The target is a YtkA-like domain-containing protein from Rhodobacterales.

Target sequence: MLSDGRIDVQVYATGNRDVRMDIQFMPDADAIESVDMRPDVNFAMVEMHMDGLTPPLELVEAGVWRVNLKLPMAGLWIVNVGFGEEFAEVQFDAP

Starting nanobody sequence: QVQLVESGGGLVRPGGSLRLSCAASGSTFRRFYVGWYRQAPGKQRELVARIFPRGLTYYADSVKGRFTISRDNAKNAVYLQMNSLKPEDTAVYYCNAYLMTRDGEDYWGQGTQVTVSS

Structure prediction before any mutation:
């Protein structure tokens, strides 16, 4: 557990390189004001070197964010979602 | 600015081992994707191994089972343990670090020579 809270990330790769990602940040009680913090989001491929993708973010409600994008290539991807010093990392396959 | 310093290269006989180190100054590796690349004379630079912030690793087929990448965030370093070295592993080895933030910064070391020869 990290000092600023917990990050829940759900990635839905729905085919044809389409990805939806839902993010929820649940700060610790002593850091509740950080619920308004904008996440850092970066997508990268695992098996090749590329500049990462920083997609547009949609604020759904306080601490809840959504990403929709079409990835440039199919394959094995990794996404990093950070709130300050806290981060989550999710590997997923994008058909 | 982040600076990367590689060390641990050298001359070794076939079948020998070397441990490469990549240390960062100016920032911590905690959120960096760190990789080792190599380039032999007349060849393109190739990805050898990569380690992600939470410990996921990737290895090129040519080194699987022989090389191991690891990270030590407390020491702000990444290592490449190279066992069962072959002459075809001879190359300059480069450390690369990629910062997974919206700025997406990419850093390279100057390289360390590895020579595997009788």
């Amino acid at each position: 557990m990290l000092s600023d809270g917990r990050i829940d990330v759900q990635v839905y790769a729905t085919g044809n390189r389409d990805v939806r990602m839902d993010i929820q940040f649940m700060p610790d009680a002593d850091a509740i004001e950080s619920v308004d913090m904008r996440p850092d989001v970066n997508f990268a491929m695992v098996e090749m070197h590329m500049d990462g993708l920083t997609p547009p973010l949609e604020l759904v409600e306080a601490g809840v964010w959504r990403v929709n994008l079409k990835l440039p290539m199919a394959g094995l991807w990794i996404v990093n979602v950070g709130f300050g010093e806290e981060f989550a990392e999710v590997q997923f396959d994008a058909p | 600015q982040v600076q990367l310093v590689e060390s641990g290269g050298g001359l070794v006989r076939p079948g020998g081992s070397l441990r490469l180190s990549c240390a960062a100054s100016g920032s911590t590796f905690r959120r960096f994707y760190v990789g080792w690349y190599r380039q032999a004379p007349g060849k393109q630079r190739e990805l050898v191994a990569r380690i992600f912030p939470r410990g996921l690793t990737y290895y090129a087929d040519s080194v699987k089972g022989r090389f191991t990448i690891s990270r030590d965030n407390a020491k702000n370093a990444v290592y490449l343990q190279m066992n069962s070295l072959k002459p075809e592993d001879t190359a300059v080895y480069y450390c690369n670090a990629y910062l997974m933030t919206r700025d997406g910064e990419d850093y390279w070391g100057q390289g360390t020579q590895v020579t595997v020869s009788s």

All structures and outcomes described here are computed predictions, and none has been measured experimentally.

The first candidate carries the binder substitutions Arg50Ser, Phe52Thr and Met100Ile. In CDR2, Arg50 hydrogen-bonds to the backbone of target Met45, Val46 and Met48, and Phe52 lies against target Val46 and Ile78. Met100 in CDR3 touches target Asn80. The candidate scores far below the starting design. It has no reliably modelled binding position, so the loss cannot be traced to particular contacts.

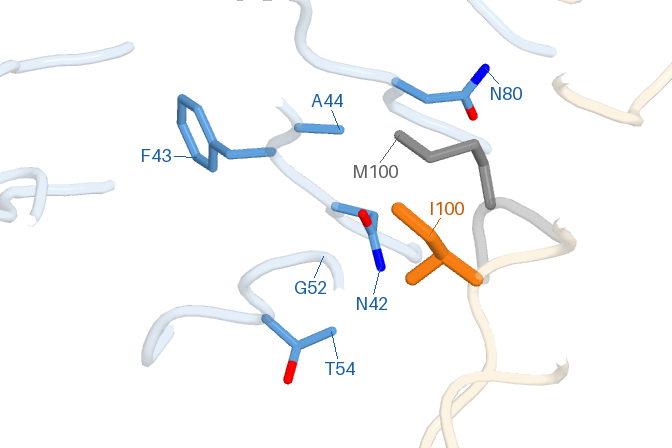
Met100Ile, overlaid on the earlier pose near target Asn42 and Asn80, with the old side chain gray, the new one orange and target residues blue. Dashes in these pictures mark polar contacts in a single prediction; only those that persist from model to model count as bonds in the text.

The next candidate combines Arg54Ser in CDR2 with Tyr98Asn and Asp106Glu in CDR3. Arg54 contacts target Phe87 and Glu89, Tyr98 hydrogen-bonds to target Asn42 and Gly52, and Asp106 bonds to target His49. Predicted binding is improved, and this becomes the parent sequence. Ser54 keeps the backbone hydrogen bond to target Glu89 and adds one from its hydroxyl, a plausible contributor. Glu106 behaves like the aspartate, Asn98 makes no lasting contact, and binder Arg31 loses its salt bridge to target Asp40.

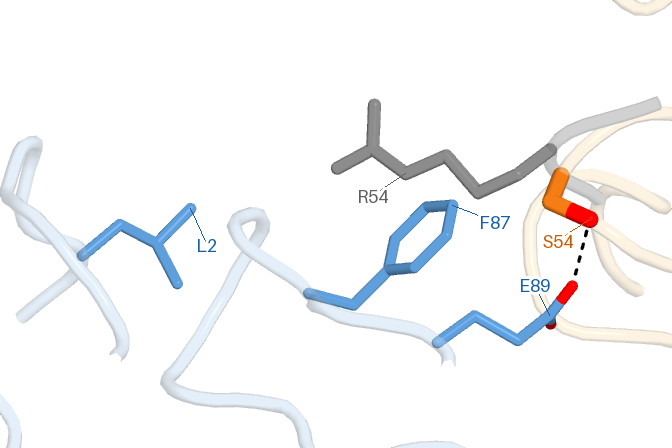
Arg54Ser beside target Phe87 and Glu89.

Arg31Tyr in CDR1 comes with Leu99Asp and Gly104Glu in CDR3. Arg31 hydrogen-bonds to target Asn80 and rests on target Phe87, whereas Leu99 and Gly104 make little or no contact. Predicted affinity is much lower, and the binder's placement is uncertain. Removing a positive charge while adding negative ones may suit this acidic surface poorly.

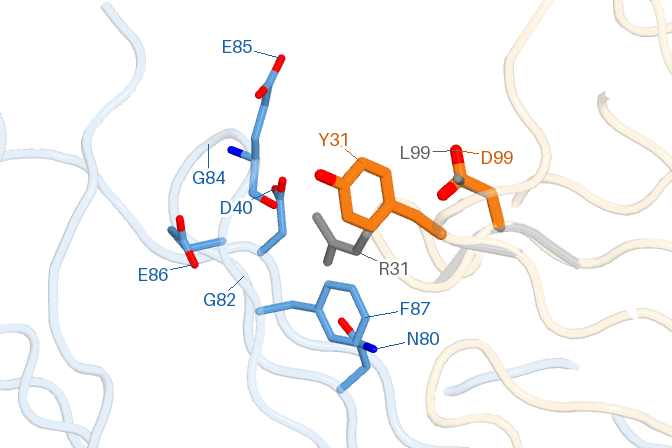
Arg31Tyr and Leu99Asp, overlaid on the earlier pose near target Asp40, Asn80 and Phe87.

Thr28Leu, Ser54Phe and Glu106Asp alter a CDR1 residue with no stable contact and the hydrogen-bond partners of target Glu89 and His49. Predicted binding is weaker. Leu28 remains unengaged, Phe54 spreads over target Phe87, Ala88 and Glu89 without the hydroxyl bond, and Asp106 no longer bonds to target His49. The added packing apparently does not repay the lost polar contacts.

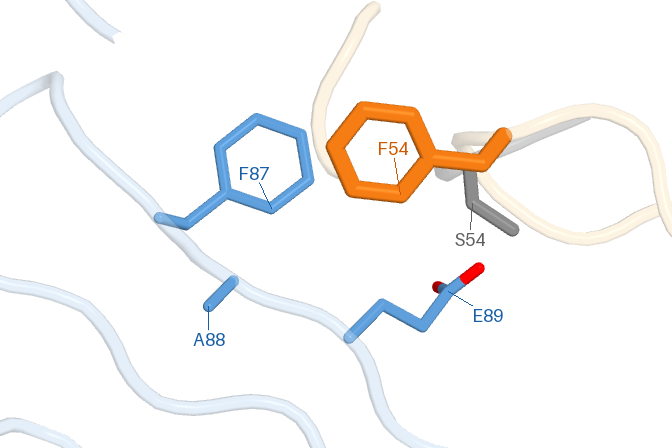
Ser54Phe against target Phe87, Ala88 and Glu89.

Arg50Ser, Pro53His and Tyr58Arg all fall in CDR2. Arg50 holds the target backbone, Pro53 sits against target Phe87 and Glu89, and Tyr58 covers target Val46 and Glu47. The combination is predicted to be severely damaging, and no dependable complex emerges. Arg50Ser, shared with the first candidate, is one possible cause.

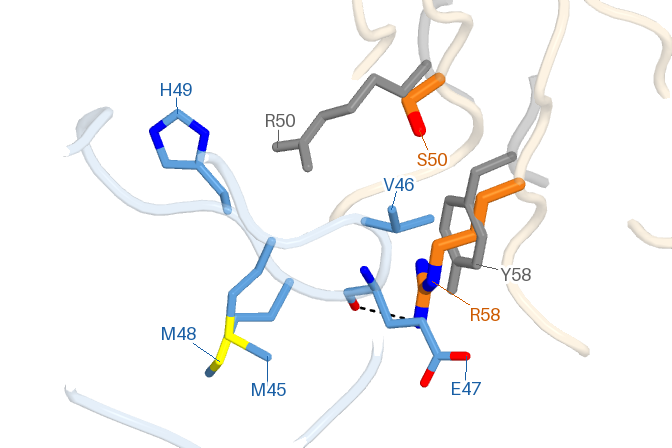
Tyr58Arg and Arg50Ser near target Met45 through His49.

Another candidate joins Arg30Phe in CDR1 to Phe52Thr and Leu56Trp in CDR2. Arg30 bonds to the backbone of target Glu85 and leans on target Phe87, Phe52 meets target Val46 and Ile78, and Leu56 touches target Gln91. It scores far below the parent sequence, with its contacts unresolved. Threonine may cover the hydrophobic patch too poorly, although either new aromatic residue could also be responsible.

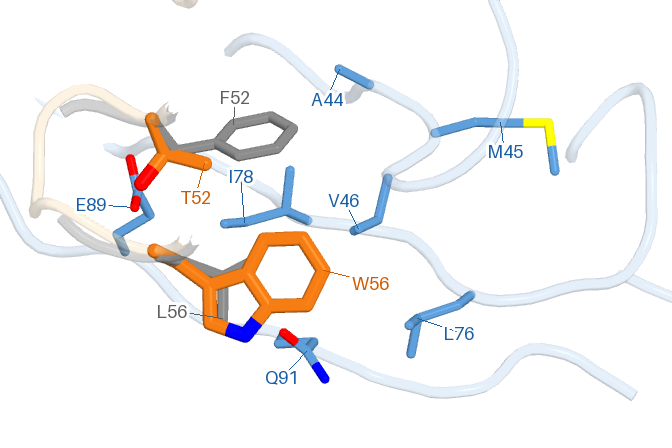
Leu56Trp and Phe52Thr, overlaid on the earlier pose near target Val46, Ile78 and Gln91.

Arg30Asn and Arg50Asn replace arginines that bond to the target backbone, at Glu85 and around Val46 respectively. Predicted binding is greatly reduced, and the binder cannot be placed reliably. Asparagine can donate hydrogen bonds, but it may lack the necessary reach and charge.

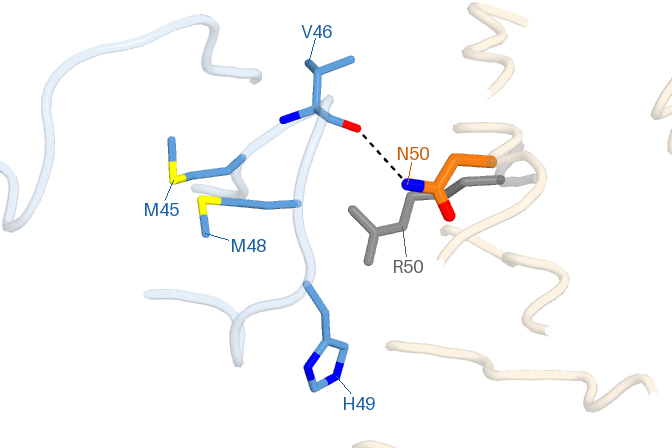
Arg50Asn facing target Met45, Val46 and Met48.

Arg31Leu, Arg50Tyr and Ser54Ile exchange side chains that hydrogen-bond to the target at Asn80, the backbone around Val46, and Glu89. Predicted affinity is far lower. The model offers no trustworthy geometry, but leucine and isoleucine cannot form side-chain hydrogen bonds, and tyrosine may be a poor substitute for a flexible cation.

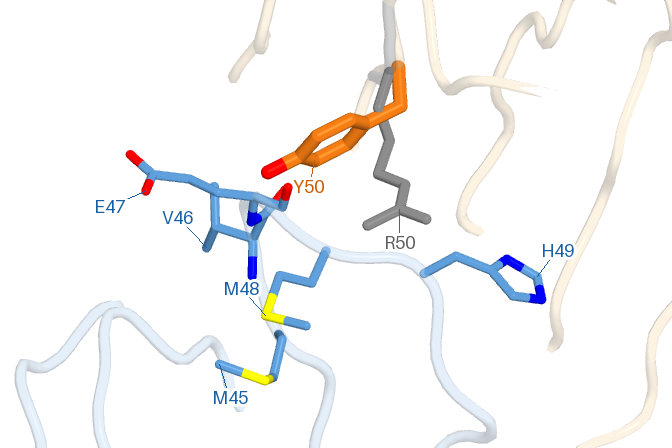
Arg50Tyr, overlaid on the earlier pose near target Met45 through His49.

Arg31Val, Arg50Ile and Leu99Ile put branched hydrophobic residues in place of the same two hydrogen-bonding arginines and a leucine that grazes target Asn42. This candidate scores far below the parent sequence and has no well-defined binding mode. Losing the arginines seems a likelier cause than the conservative substitution at position 99.

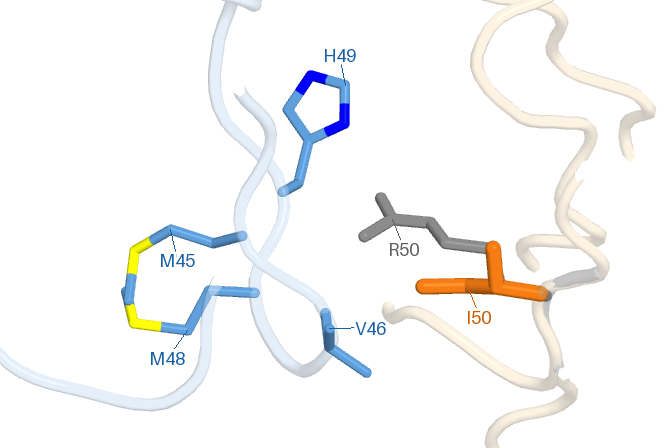
Arg50Ile, overlaid on the earlier pose near target Met45, Val46 and Met48.

Arg50Thr and Leu56Trp change the partners of the target's Met45, Val46 and Met48 backbone and of its Gln91. Predicted binding is much weaker, again without a reliable complex. Every candidate so far with a neutral residue at binder position 50 fares badly, which suggests a need for length and positive charge, though none changes that position alone.

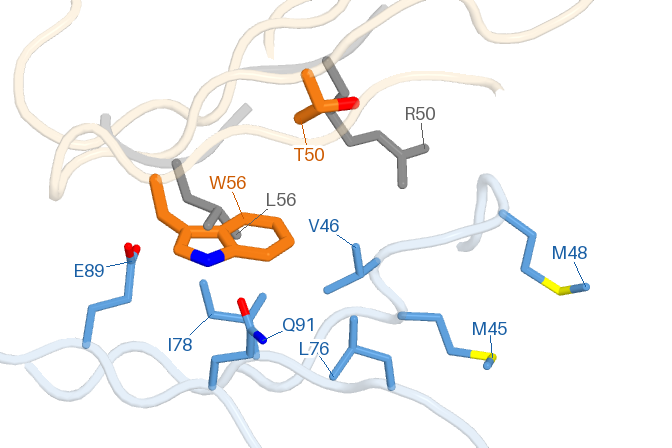
Leu56Trp and Arg50Thr near target Val46, Met48, Ile78 and Gln91.

Pro53Ser is paired with Asp103Glu in CDR3. Pro53 contacts target Phe87 and Glu89, while Asp103 has no consistent partner. The pair is predicted to be advantageous and enters the parent sequence. Ser53 stays against target Phe87, and its backbone now hydrogen-bonds to target Glu89. Glu103 makes no stable contact, and binder Arg102 loses its packing against target Asp40. The gain plausibly comes from the backbone NH, which proline lacks.

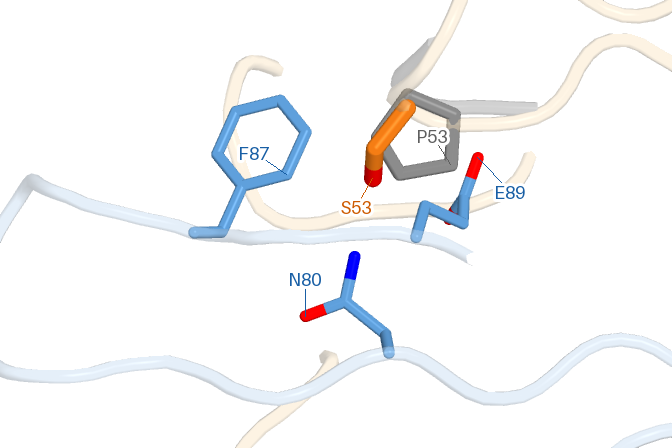
Pro53Ser beside target Asn80, Phe87 and Glu89.

Phe52Gly accompanies Thr101Pro and Arg102Leu in CDR3. Phe52 covers target Val46 and Ile78, and the backbones of Thr101 and Arg102 bond to target Asn42 and Asp40 respectively. Arg102 also lies against the like-charged target Arg38. Predicted binding is sharply reduced, leaving the new contacts undetermined. Glycine removes the aromatic ring and proline may disrupt the backbone bond, so either could contribute.

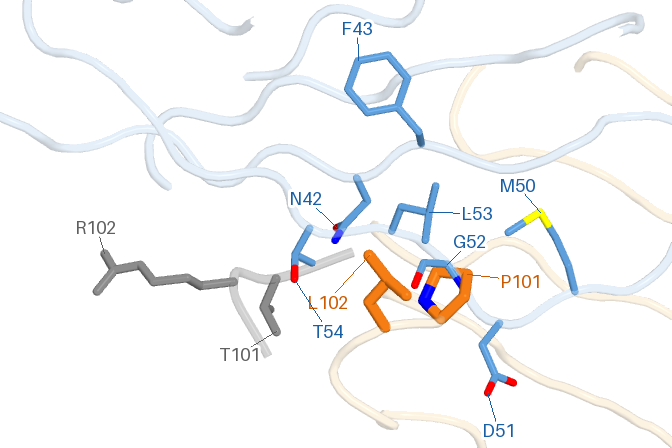
Arg102Leu and Thr101Pro, overlaid on the earlier pose near target Asn42, Gly52 and Thr54.

Arg50Lys, Leu56Val and Gly104Ser follow. Arg50 bonds to the backbone of target Met45, Val46 and Met48, Leu56 touches target Val46 and Gln91, and Gly104 only brushes target Asn42 and Thr54. The candidate scores above the parent sequence and replaces it. Lys50 preserves the bonds to the target backbone, consistent with a long cation being what matters there. Val56 sits against target Ile78 and Gln91, and Ser104 gains a hydrogen bond to target Asn42. These new contacts may explain the improvement, but their effects cannot be separated.

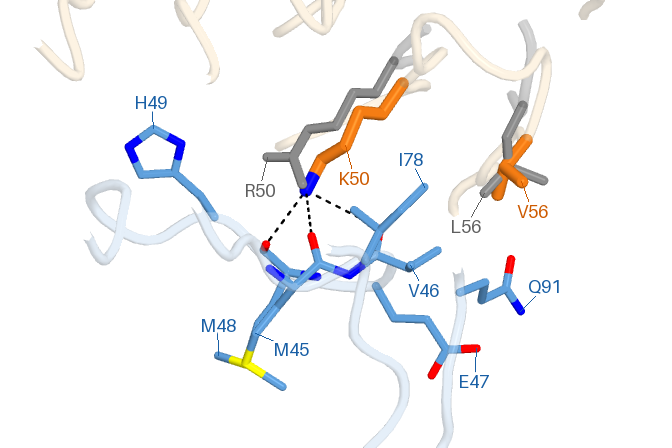
Arg50Lys and Leu56Val near target Met45, Val46, Met48, Ile78 and Gln91.

Ser53Lys and Tyr58Phe replace the serine at target Phe87 and Glu89 and the tyrosine at target Val46 and Glu47. Predicted affinity is much lower. Lys53 retains the serine's contacts, but Phe58 touches only target Glu47. Elsewhere, binder Arg31, Val56 and Met100 lose contacts with target Asn80, Gln91 and Asn42 respectively, while binder Arg30, Arg102 and Ser104 gain polar contacts. This suggests a shifted interface, though the contacts do not explain so large a loss.

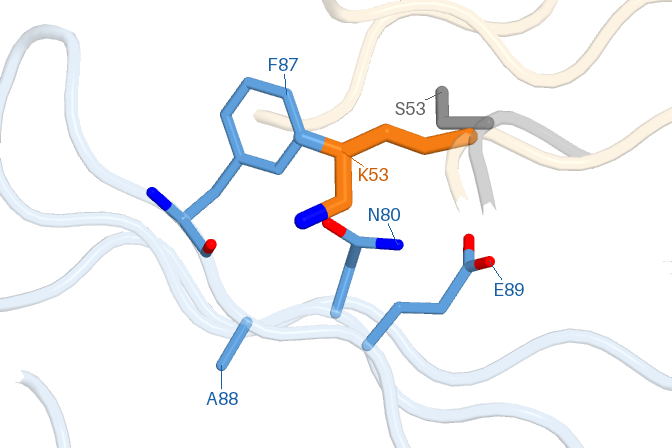
Ser53Lys beside target Phe87, Ala88 and Glu89.

Ser53Trp is combined with Asn96His and Leu99His in CDR3. Ser53 engages target Phe87 and Glu89, whereas Asn96 and Leu99 only skim target His49 and Asn42. The set is predicted to be highly damaging. Trp53 still touches target Phe87 but loses the backbone bond to target Glu89, and the histidines add little. Binder Met100 gains contact with target Phe87, but it and Thr101 lose their links to target Asn42. The salt bridge from binder Arg31 to target Asp40, present again in the parent sequence, also breaks. The bulky indole may displace the binder.

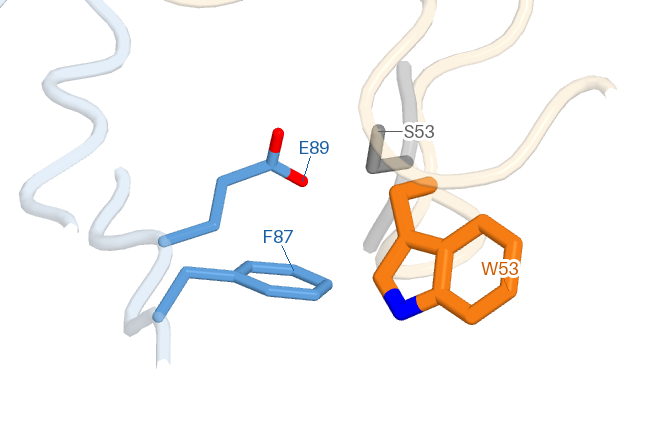
Ser53Trp beside target Phe87 and Glu89.

Tyr33Pro in CDR1 and Val56Thr in CDR2 replace a ring resting on target Ala44 and a valine against target Ile78 and Gln91. Predicted binding is far weaker, and no credible arrangement is found. Proline removes the ring and may distort the binder's backbone, while threonine makes a hydrophobic contact more polar.

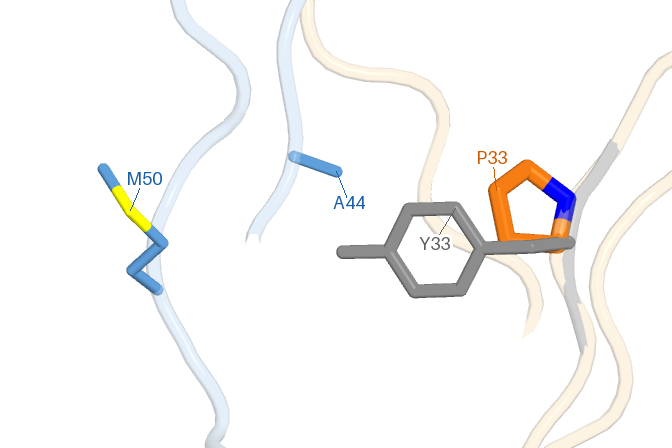
Tyr33Pro, overlaid on the earlier pose near target Ala44 and Met50.

The best design overall carries Arg50Lys, Pro53Ser, Arg54Ser, Leu56Val, Tyr98Asn, Asp103Glu, Gly104Ser and Asp106Glu. It scores far above the starting design, and its interface is predicted with moderate confidence.

Final sequence: QVQLVESGGGLVRPGGSLRLSCAASGSTFRRFYVGWYRQAPGKQRELVAKIFSSGVTYYADSVKGRFTISRDNAKNAVYLQMNSLKPEDTAVYYCNANLMTRESEEYWGQGTQVTVSS

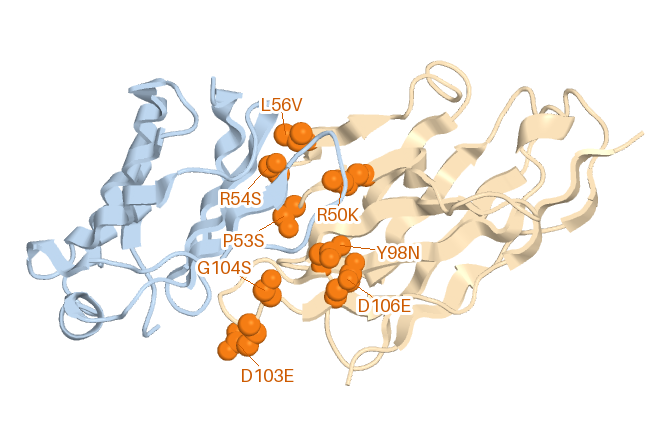
The final complex, with the target pale blue, the binder pale orange and side chains that differ from the start as orange spheres.

Against this target, the predictions favor lysine or arginine at binder position 50, donating hydrogen bonds to the backbone of target Met45, Val46 and Met48. They favor small polar residues at binder positions 53 and 54, where backbone and hydroxyl groups can reach target Glu89. Packing comes from binder Tyr33, Phe52 and Tyr58 across target Ala44, Val46, Glu47 and Ile78, with a compact aliphatic residue at binder position 56. The best design also keeps Arg30 and Arg31 against target Phe87, engages target Asn42 through Met100, Thr101 and Ser104, and hydrogen-bonds to target His49 through framework Tyr37 and CDR3 Glu106.

In the binder, the predictions disfavor neutral residues at positions 30, 31 and 50, large side chains at 53, 54 and 56, loss of the ring at 52, and proline at 33 or 101. Because every candidate combines substitutions, each of these preferences remains an inference.